# Asking a glyoxalase-family surface what it wants from a binder

## The surface under the binder

What does the binder cover? The target is a putative PhnB protein of the glyoxalase superfamily, from bacteria, and the sequence may be one domain of it.

Target sequence: MTRTVFALARYEDPAKAIEFLAAAFGFTAHEVSKDDSGAVVHAELLVGDDMIMIGKGQPGGPGIYVAVDDPDAHHDHAKAAGATITMELVDQSYGSREYGCADIEGNTWFFGTYRP

The binder is a 93-residue miniprotein.

Starting design: GKKLTITFPRLDDKGNYGLEALYGDDYTINELIMLNEDGDPNTWRFPVAAYDENTRKTKFYVFDRPLSKDASDEEILAVAKEVVDEVIEDLEN

Predicted complex (target, then binder):
Amino acid sequence: MTRTVFALARYEDPAKAIEFLAAAFGFTAHEVSKDDSGAVVHAELLVGDDMIMIGKGQPGGPGIYVAVDDPDAHHDHAKAAGATITMELVDQSYGSREYGCADIEGNTWFFGTYRP
Amino acid sequence: GKKLTITFPRLDDKGNYGLEALYGDDYTINELIMLNEDGDPNTWRFPVAAYDENTRKTKFYVFDRPLSKDASDEEILAVAKEVVDEVIEDLEN
């Protein structure tokens, strides 16, 4: 199936953000593009069978939800790797166990068991 | 081919500890900078992620190990090897 919708997260320092996202959330860099000065300006990160796009710019876009098998382990790991917890682990009434956090540039992420 | 990609935290902003050289072609070791400050000068916290190339799933771990803030790179490497070996054993057994 060809994908049609891709999340885009923006960072002032994409190179550092890519390293953080890989380390804290387990994302895998697939493609990294640089401008003429060698600065990273675009990247594509694998997230399970999906992909997110990284661009250079001001952070602060909408939060991104990622389905994970074990949100408790993911939470503890992400926190230890430097994520700031913004919504504590909770069992939602619609059958998801999830948490929310901010990354090193303040972009918002949610991780949970619910798969729409 | 590769079986596991293990992401291990660098505790400072220097190069890497040389951890990957201790493992064969089945393993990729990524040493990424993650500052894990806590109040205990003799315990370090290691967030480790292990991606299984065959299942395309990642398992996440957090380890606490006795290790001085003043530990040499060689001391850190020894503890890191113990941690990575434990992760590999967990996933392969």

Its strands 3, 4 and 5 lie across two target helices. Binder Leu32 and Met34 rest on the target's Ala23, Met34 also reaches Ala81, and Arg45 and Pro47 cover Ala80. Phe60 fills a patch formed by the target's Phe25, Gly26, Ala73, His74 and His77. At the edge, Arg56 and Lys57 form salt bridges with the target's Asp49 and Asp69.

How far can this be trusted? Structures and outcomes alike are computed, not measured: a model judges each interface it predicts, and real binding is unknown. Each round tries one or more swaps on the best design so far, called the template.

## Strand 5 and the strands beside it

What happens when strands 3 and 5 change together, with p.Met34Gln and p.Arg56Met? The design is far less likely to bind, by the model, and the template stays. Gln34 loses Met34's hold on the target's Ala23 and Ala81. Met56 still rests on Asp49, but without the salt bridge. Polar glutamine probably suits alanines poorly, though the round can't separate the two swaps.

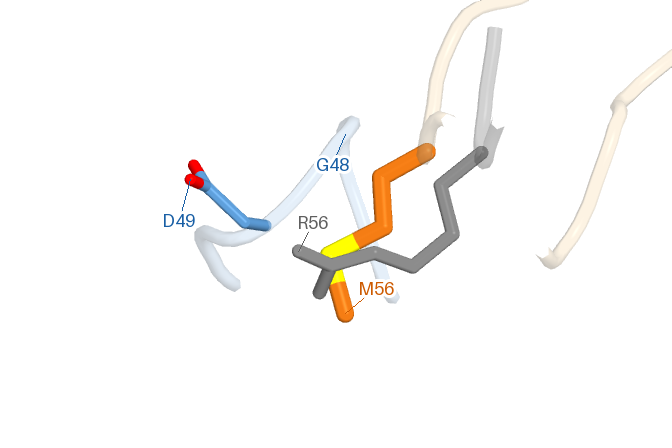
Close-up of p.Arg56Met, with the old side chain in gray, the new one in orange and the target's Gly48 and Asp49 in blue. Only one of the repeated predictions is pictured each time, with dashes for its possible hydrogen bonds; the text goes by what most predictions agree on, which may be fewer bonds.

Can strand 5 take a slightly larger side chain, p.Val62Ile? This is expected to reduce affinity greatly, so the template is kept. Val62 sits against the target's Asp76, His77 and Ala80, while the model can't place Ile62 reliably. The extra bulk may be hard to fit, but the contacts alone don't explain so large a drop.

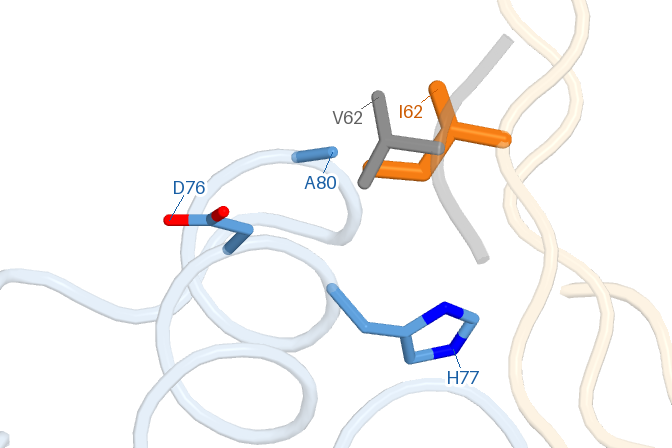
Close-up of p.Val62Ile with the target's Asp76, His77 and Ala80.

What do three tyrosines do, as p.Pro47Tyr, p.Lys57Tyr and p.Phe60Tyr? By the model, binding becomes far less likely, and the template is unchanged. Pro47 had covered the target's His77, Ala80 and Ala81, Lys57 had paired with Asp69, and Phe60 had filled its patch. None of the tyrosines gets a dependable position. Losing the positive charge facing Asp69 may hurt, but the swaps' shares are unknown.

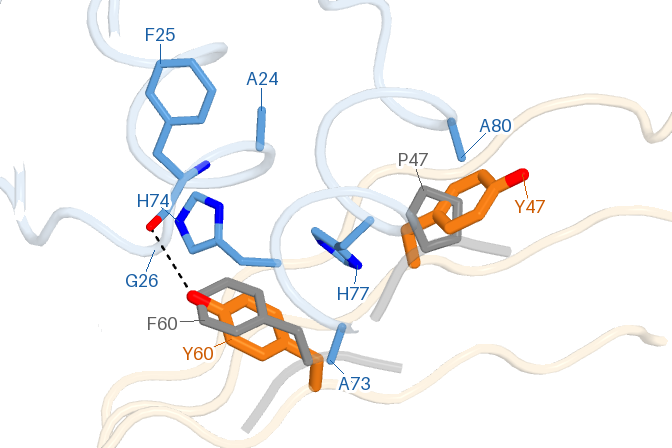
Close-up of p.Phe60Tyr and p.Pro47Tyr with the target's Ala24, Phe25, Gly26, Ala73, His74, His77 and Ala80.

And p.Thr7Ala, p.Arg45Lys and p.Phe60Pro together? They are expected to reduce affinity by a wide margin, and the template holds. Thr7 only grazed the target's Ala23, Arg45 lay on Ala80, and Phe60 had the broadest contacts. All three replacements are left without a trustworthy placement. Proline has no aromatic ring to offer the patch, a plausible part of the loss, though not an isolated one.

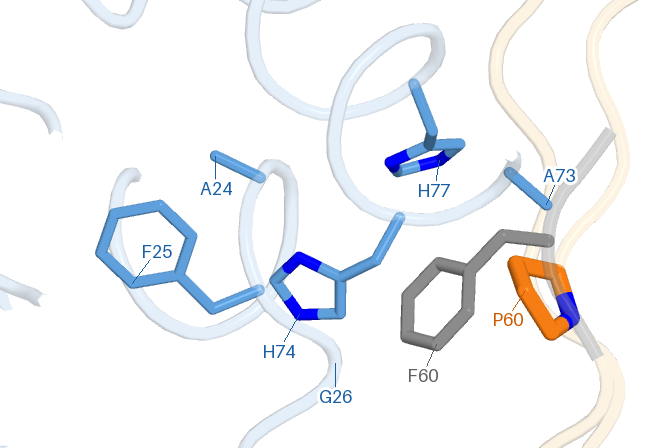
Close-up of p.Phe60Pro, laid onto the earlier design's pose, with the target's Ala24, Phe25, Gly26, Ala73, His74 and His77.

## Around Arg45, Asn36 and Met34

Does Arg45 matter by itself, as p.Arg45Ile tests? The variant is less likely to bind, by the model, and the template remains. Arg45 lies along the target's Ala80, which Ile45 only brushes. Binder Leu32 gains Ala81 without making up the difference. The shorter isoleucine probably covers less of the helix.

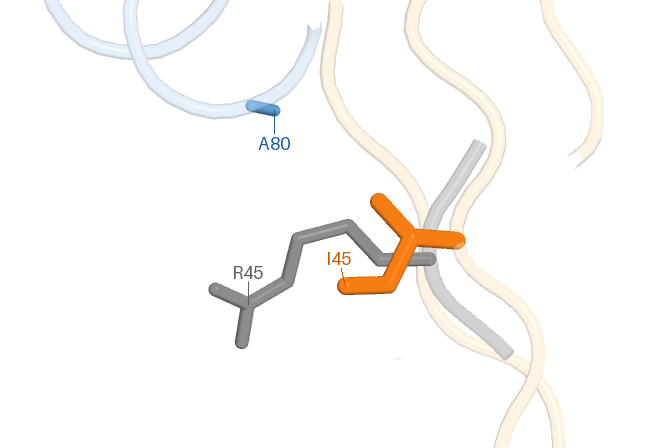
Close-up of p.Arg45Ile with the target's Ala80.

What of the nearby loop, with p.Asn36Val? Affinity is expected to fall sharply, so the template stands. Asn36 had only a faint contact with the target's Ala80, and Val36 has no lasting one. The whole binder also shifts, but the contacts don't show why the penalty is so large.

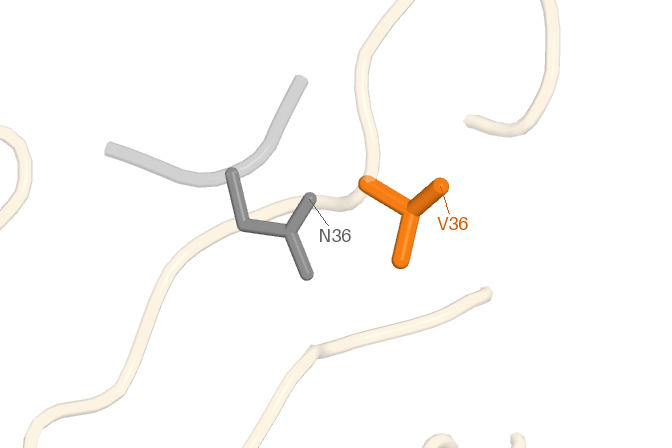
Close-up of p.Asn36Val, the old binder laid onto the new pose, with no target residue close enough to be drawn.

How does strand 5 respond to p.Arg56Met and p.Thr58Ala? The pair is far less likely to bind, by the model, and the template carries on. Arg56 had its salt bridge with the target's Asp49, and Thr58 lightly met Gly26. Neither new side chain is placed with confidence. Both swaps remove polar groups, which may matter, but the round doesn't say which counts more.

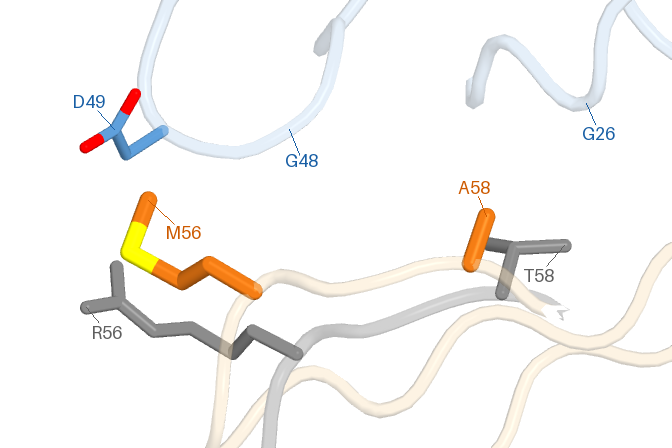
Close-up of p.Arg56Met and p.Thr58Ala with the target's Gly26, Gly48 and Asp49.

What if strand 3 keeps a greasy side chain of another shape, p.Met34Leu? This is expected to enhance affinity, and Leu34 joins the template. Leu34 keeps the target's Ala81 but gives up Ala23. The binder shifts: its Asp12 forms a salt bridge with the target's Lys16, and its Asn30 settles on Ala22 and Ala23. In exchange, Pro47 leaves His77 and Ala80, and Phe60 leaves Ala73. The gain probably lies in the new pose, since residue 34 itself touches less.

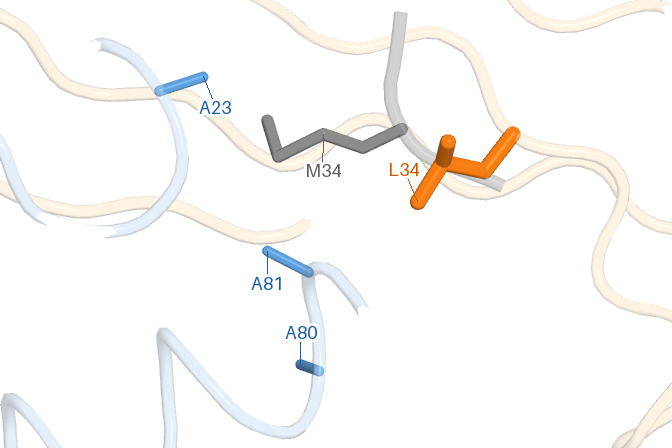
Close-up of p.Met34Leu with the target's Ala23, Ala80 and Ala81.

## Gly18 and the strands across from it

What follows from p.Gly18Val, p.Leu34Ser and p.Phe60Asn? The model rates binding as far less likely, and the template is retained. Gly18's backbone had a hydrogen bond to the target's Glu19, Leu34 covered Ala81, and Phe60 lay on Phe25, Gly26, His74 and His77. None of the newcomers has a reliable position. Two greasy side chains turning polar probably hurts, though the blame can't be divided.

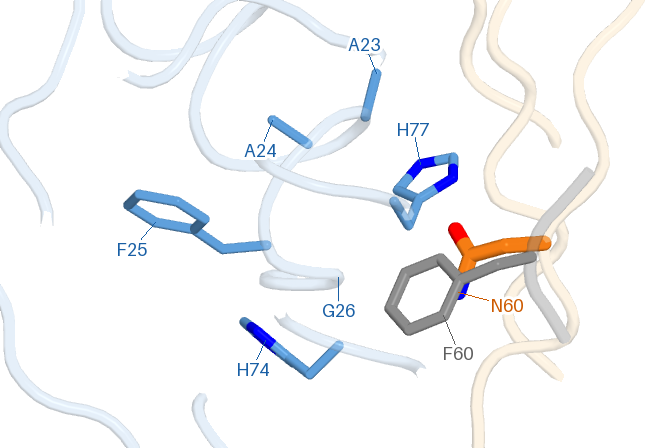
Close-up of p.Phe60Asn, laid onto the earlier design's pose, with the target's Ala23, Ala24, Phe25, Gly26, His74 and His77.

Do p.Arg10Lys and p.Gly18Val fare differently? Together they are expected to reduce affinity severely, and the template persists. Arg10 loses its salt bridge with the target's Asp13 even though lysine is also positive, and residue 18 loses its backbone hydrogen bond to Glu19. Binder Asp13 replaces Asp12 as the partner of Lys16, while Leu32 trades Glu19 and Phe20 for Ala81, and Pro47 regains His77. The lost polar links may explain the drop, but not which swap is responsible.

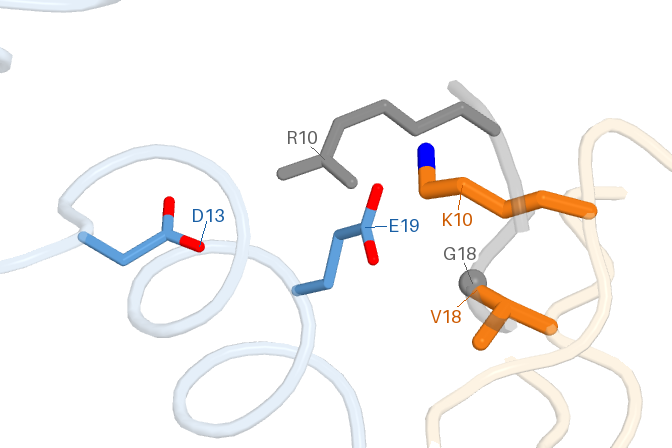
Close-up of p.Arg10Lys and p.Gly18Val with the target's Asp13 and Glu19.

Can Pro47 become charged, as p.Pro47Glu? Binding is far less likely, by the model, and the template stays put. Pro47 rests on the target's Ala81, whereas Glu47 can't be placed with any certainty. A negative charge probably gains little beside a nonpolar alanine.

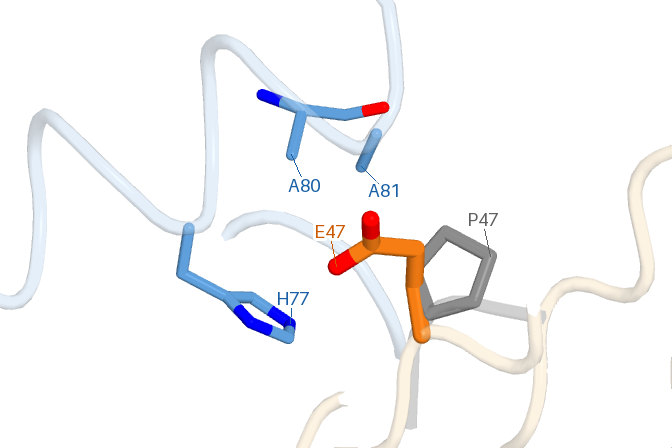
Close-up of p.Pro47Glu with the target's His77, Ala80 and Ala81.

Is one added methyl tolerated on strand 2, with p.Gly18Ala? Alone, it is expected to reduce affinity drastically, so the template doesn't move. The backbone hydrogen bond to the target's Glu19 goes, as do the salt bridge from Asp12 to Lys16 and Leu32's contact with Glu19. Pro47 and Val62 gain His77. Even alanine may be too large for this spot.

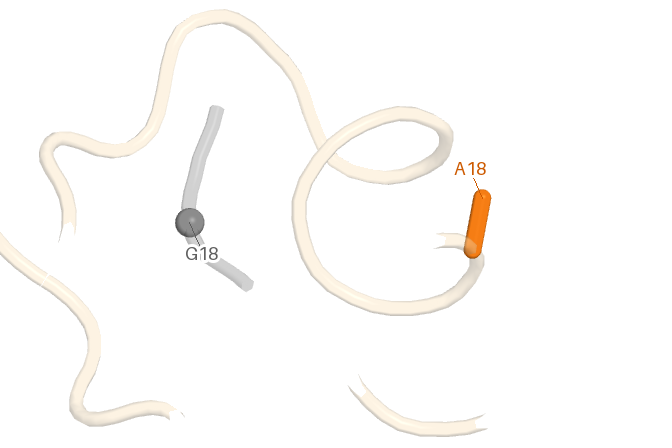
Close-up of p.Gly18Ala, the old binder laid onto the new pose, with no target residue close enough to be drawn.

## Position 56 and the outer edge

What do p.Glu20Arg, p.Glu31Met and p.Arg56Ser do together? The design is more likely to bind, by the model, and all three enter the template. Arg20 makes a light contact with the target's Ala29 where Glu20 had none, and Met31 skims Ala23 as Glu31 did. Ser56 gives up the salt bridge with Asp49. Elsewhere, Leu11 gains Lys16 as Asp12 loses it. These contacts don't account for the gain, though they suggest that the Asp49 salt bridge is dispensable.

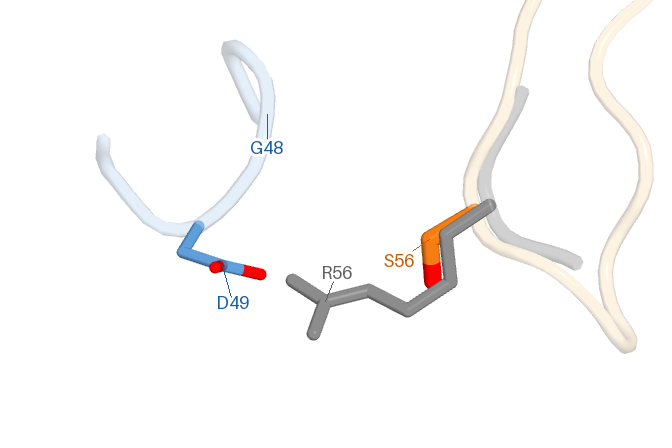
Close-up of p.Arg56Ser with the target's Gly48 and Asp49.

What do two rings at the rim bring, p.Pro9His and p.Glu53Tyr? They are expected to enhance affinity, and the template takes both. His9 stays against the target's Glu19 and adds a hydrogen bond. Tyr53 covers Leu46, where Glu53 had no steady partner. Nearby, Tyr51 also meets Leu46 and its side chain hydrogen-bonds to Gly48's backbone, while Asn30 hydrogen-bonds to Thr28. Val62 loses Ala80. A polar partner for Glu19 and a ring over Leu46 are plausible reasons, in unknown shares.

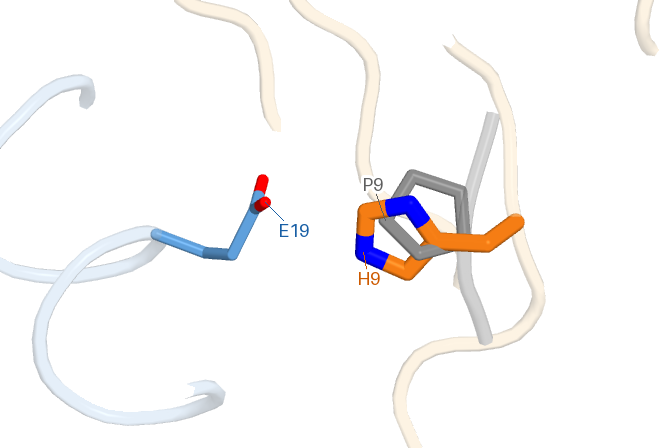
Close-up of p.Pro9His with the target's Glu19.

Does a larger side chain help at position 56, as p.Ser56His? It leaves predicted affinity about the same, and the template keeps Ser56. Both residues rest on the target's Gly48 and Asp49, so the extra size probably adds little.

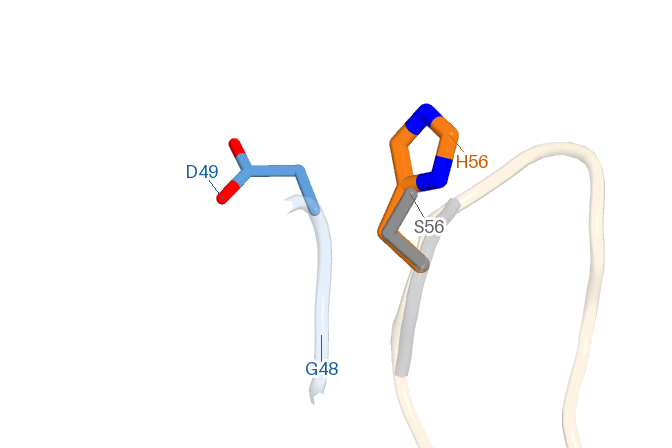
Close-up of p.Ser56His with the target's Gly48 and Asp49.

## Phe60, Ala49 and Leu32

Can the aromatic ring move to a neighbour, through p.Leu19Phe, p.Ala49Phe and p.Phe60His? This trio is far less likely to bind, by the model, and the template survives. Phe49 leaves the target's Ala23 and takes over Phe25, Gly26, His74 and His77. His60 turns to Ala73 and His77, with a hydrogen bond to His77, while Phe19 loses a faint touch on Glu19. The binder shifts, bringing its Thr28 to the target's Thr28 and Leu32 to His77 and Ala80, but His9 loses Glu19 and Leu11 loses Lys16. Bulk at position 49 may force the shift, though no swap is isolated.

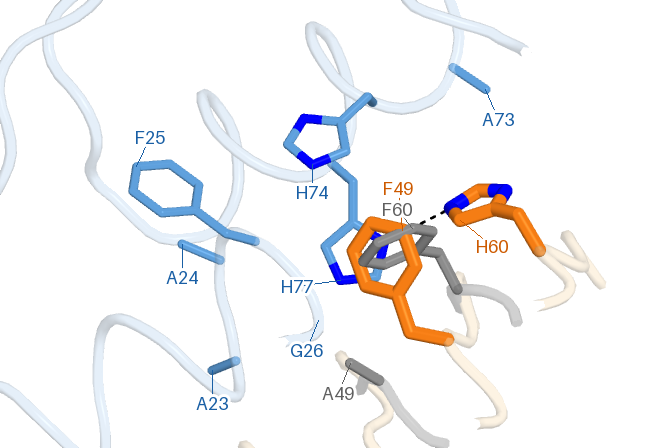
Close-up of p.Ala49Phe and p.Phe60His with the target's Ala23, Ala24, Phe25, Gly26, Ala73, His74 and His77.

Would a ring serve better on strand 3, as p.Leu32Phe? The swap is expected to reduce affinity, and the template is left alone. Phe32 keeps the target's Glu19, Phe20 and Ala23. Around it, Leu11 loses Lys16, Asn30 loses its hydrogen bond to Thr28, and Leu34 loses Ala81. Binder Thr28 meets the target's Thr28, and Tyr61's backbone hydrogen-bonds to His77. The larger ring probably disturbs its neighbours.

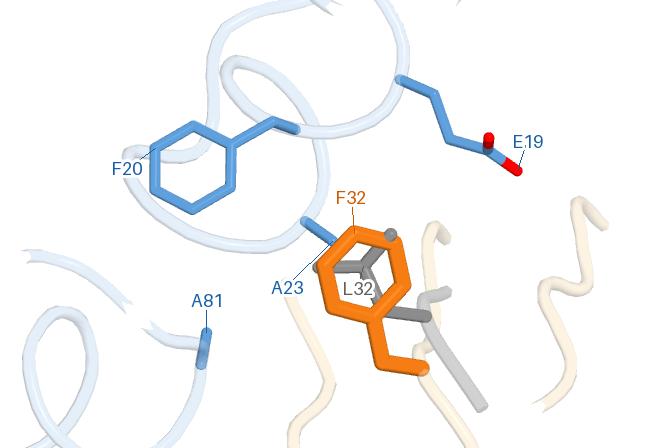
Close-up of p.Leu32Phe with the target's Glu19, Phe20, Ala23 and Ala81.

## The design that remains

Which design is best overall? It is the template holding p.Pro9His, p.Glu20Arg, p.Glu31Met, p.Met34Leu, p.Glu53Tyr and p.Arg56Ser, and the model rates it far more likely to bind than the start.

Final design: GKKLTITFHRLDDKGNYGLRALYGDDYTINMLILLNEDGDPNTWRFPVAAYDYNTSKTKFYVFDRPLSKDASDEEILAVAKEVVDEVIEDLEN

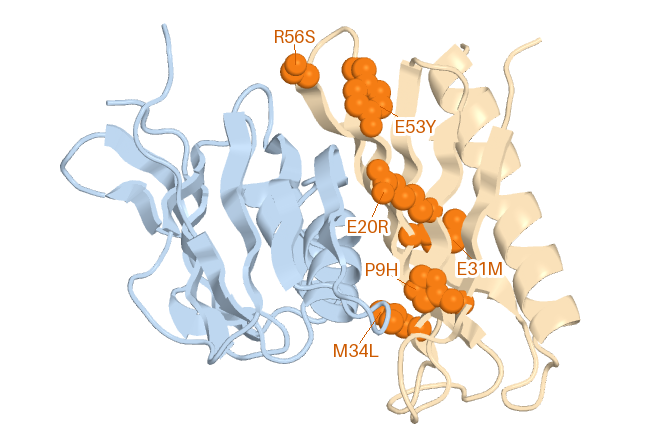
The whole final complex, with the target in pale blue, the binder in pale orange and the side chains that differ from the start as orange spheres.

## What this target wants from a binder

Which positions carry the interface? The predictions favor compact, greasy side chains over the helix alanines: Leu34 rather than Met34, Leu32 rather than Phe32, and Pro47 rather than glutamate. Polar residues at 34 appear only in losing combinations. Val62 shouldn't grow to isoleucine, and Gly18 should stay glycine, though its bond to Glu19 is not among the final design's confident contacts. Arg45 is favored over isoleucine, and Asn36 over valine for reasons the contacts leave open.

What suits the patch around Phe25 and His74? Phenylalanine at 60 is the safest choice: tyrosine, proline, asparagine and histidine all fail there, though always alongside other swaps. Small Ala49 also looks worth keeping, with the same doubt.

And the rim? His9 for Glu19 and Tyr53 for Leu46 look favorable as a pair. Lys57 matches Asp69 by charge, but was replaced only in company. Position 56 is more forgiving, with serine and histidine predicted to be equivalent, while methionine appears only in losing pairs.

What should be avoided? Mainly added bulk in tight places, and polar or charged groups set against the alanines.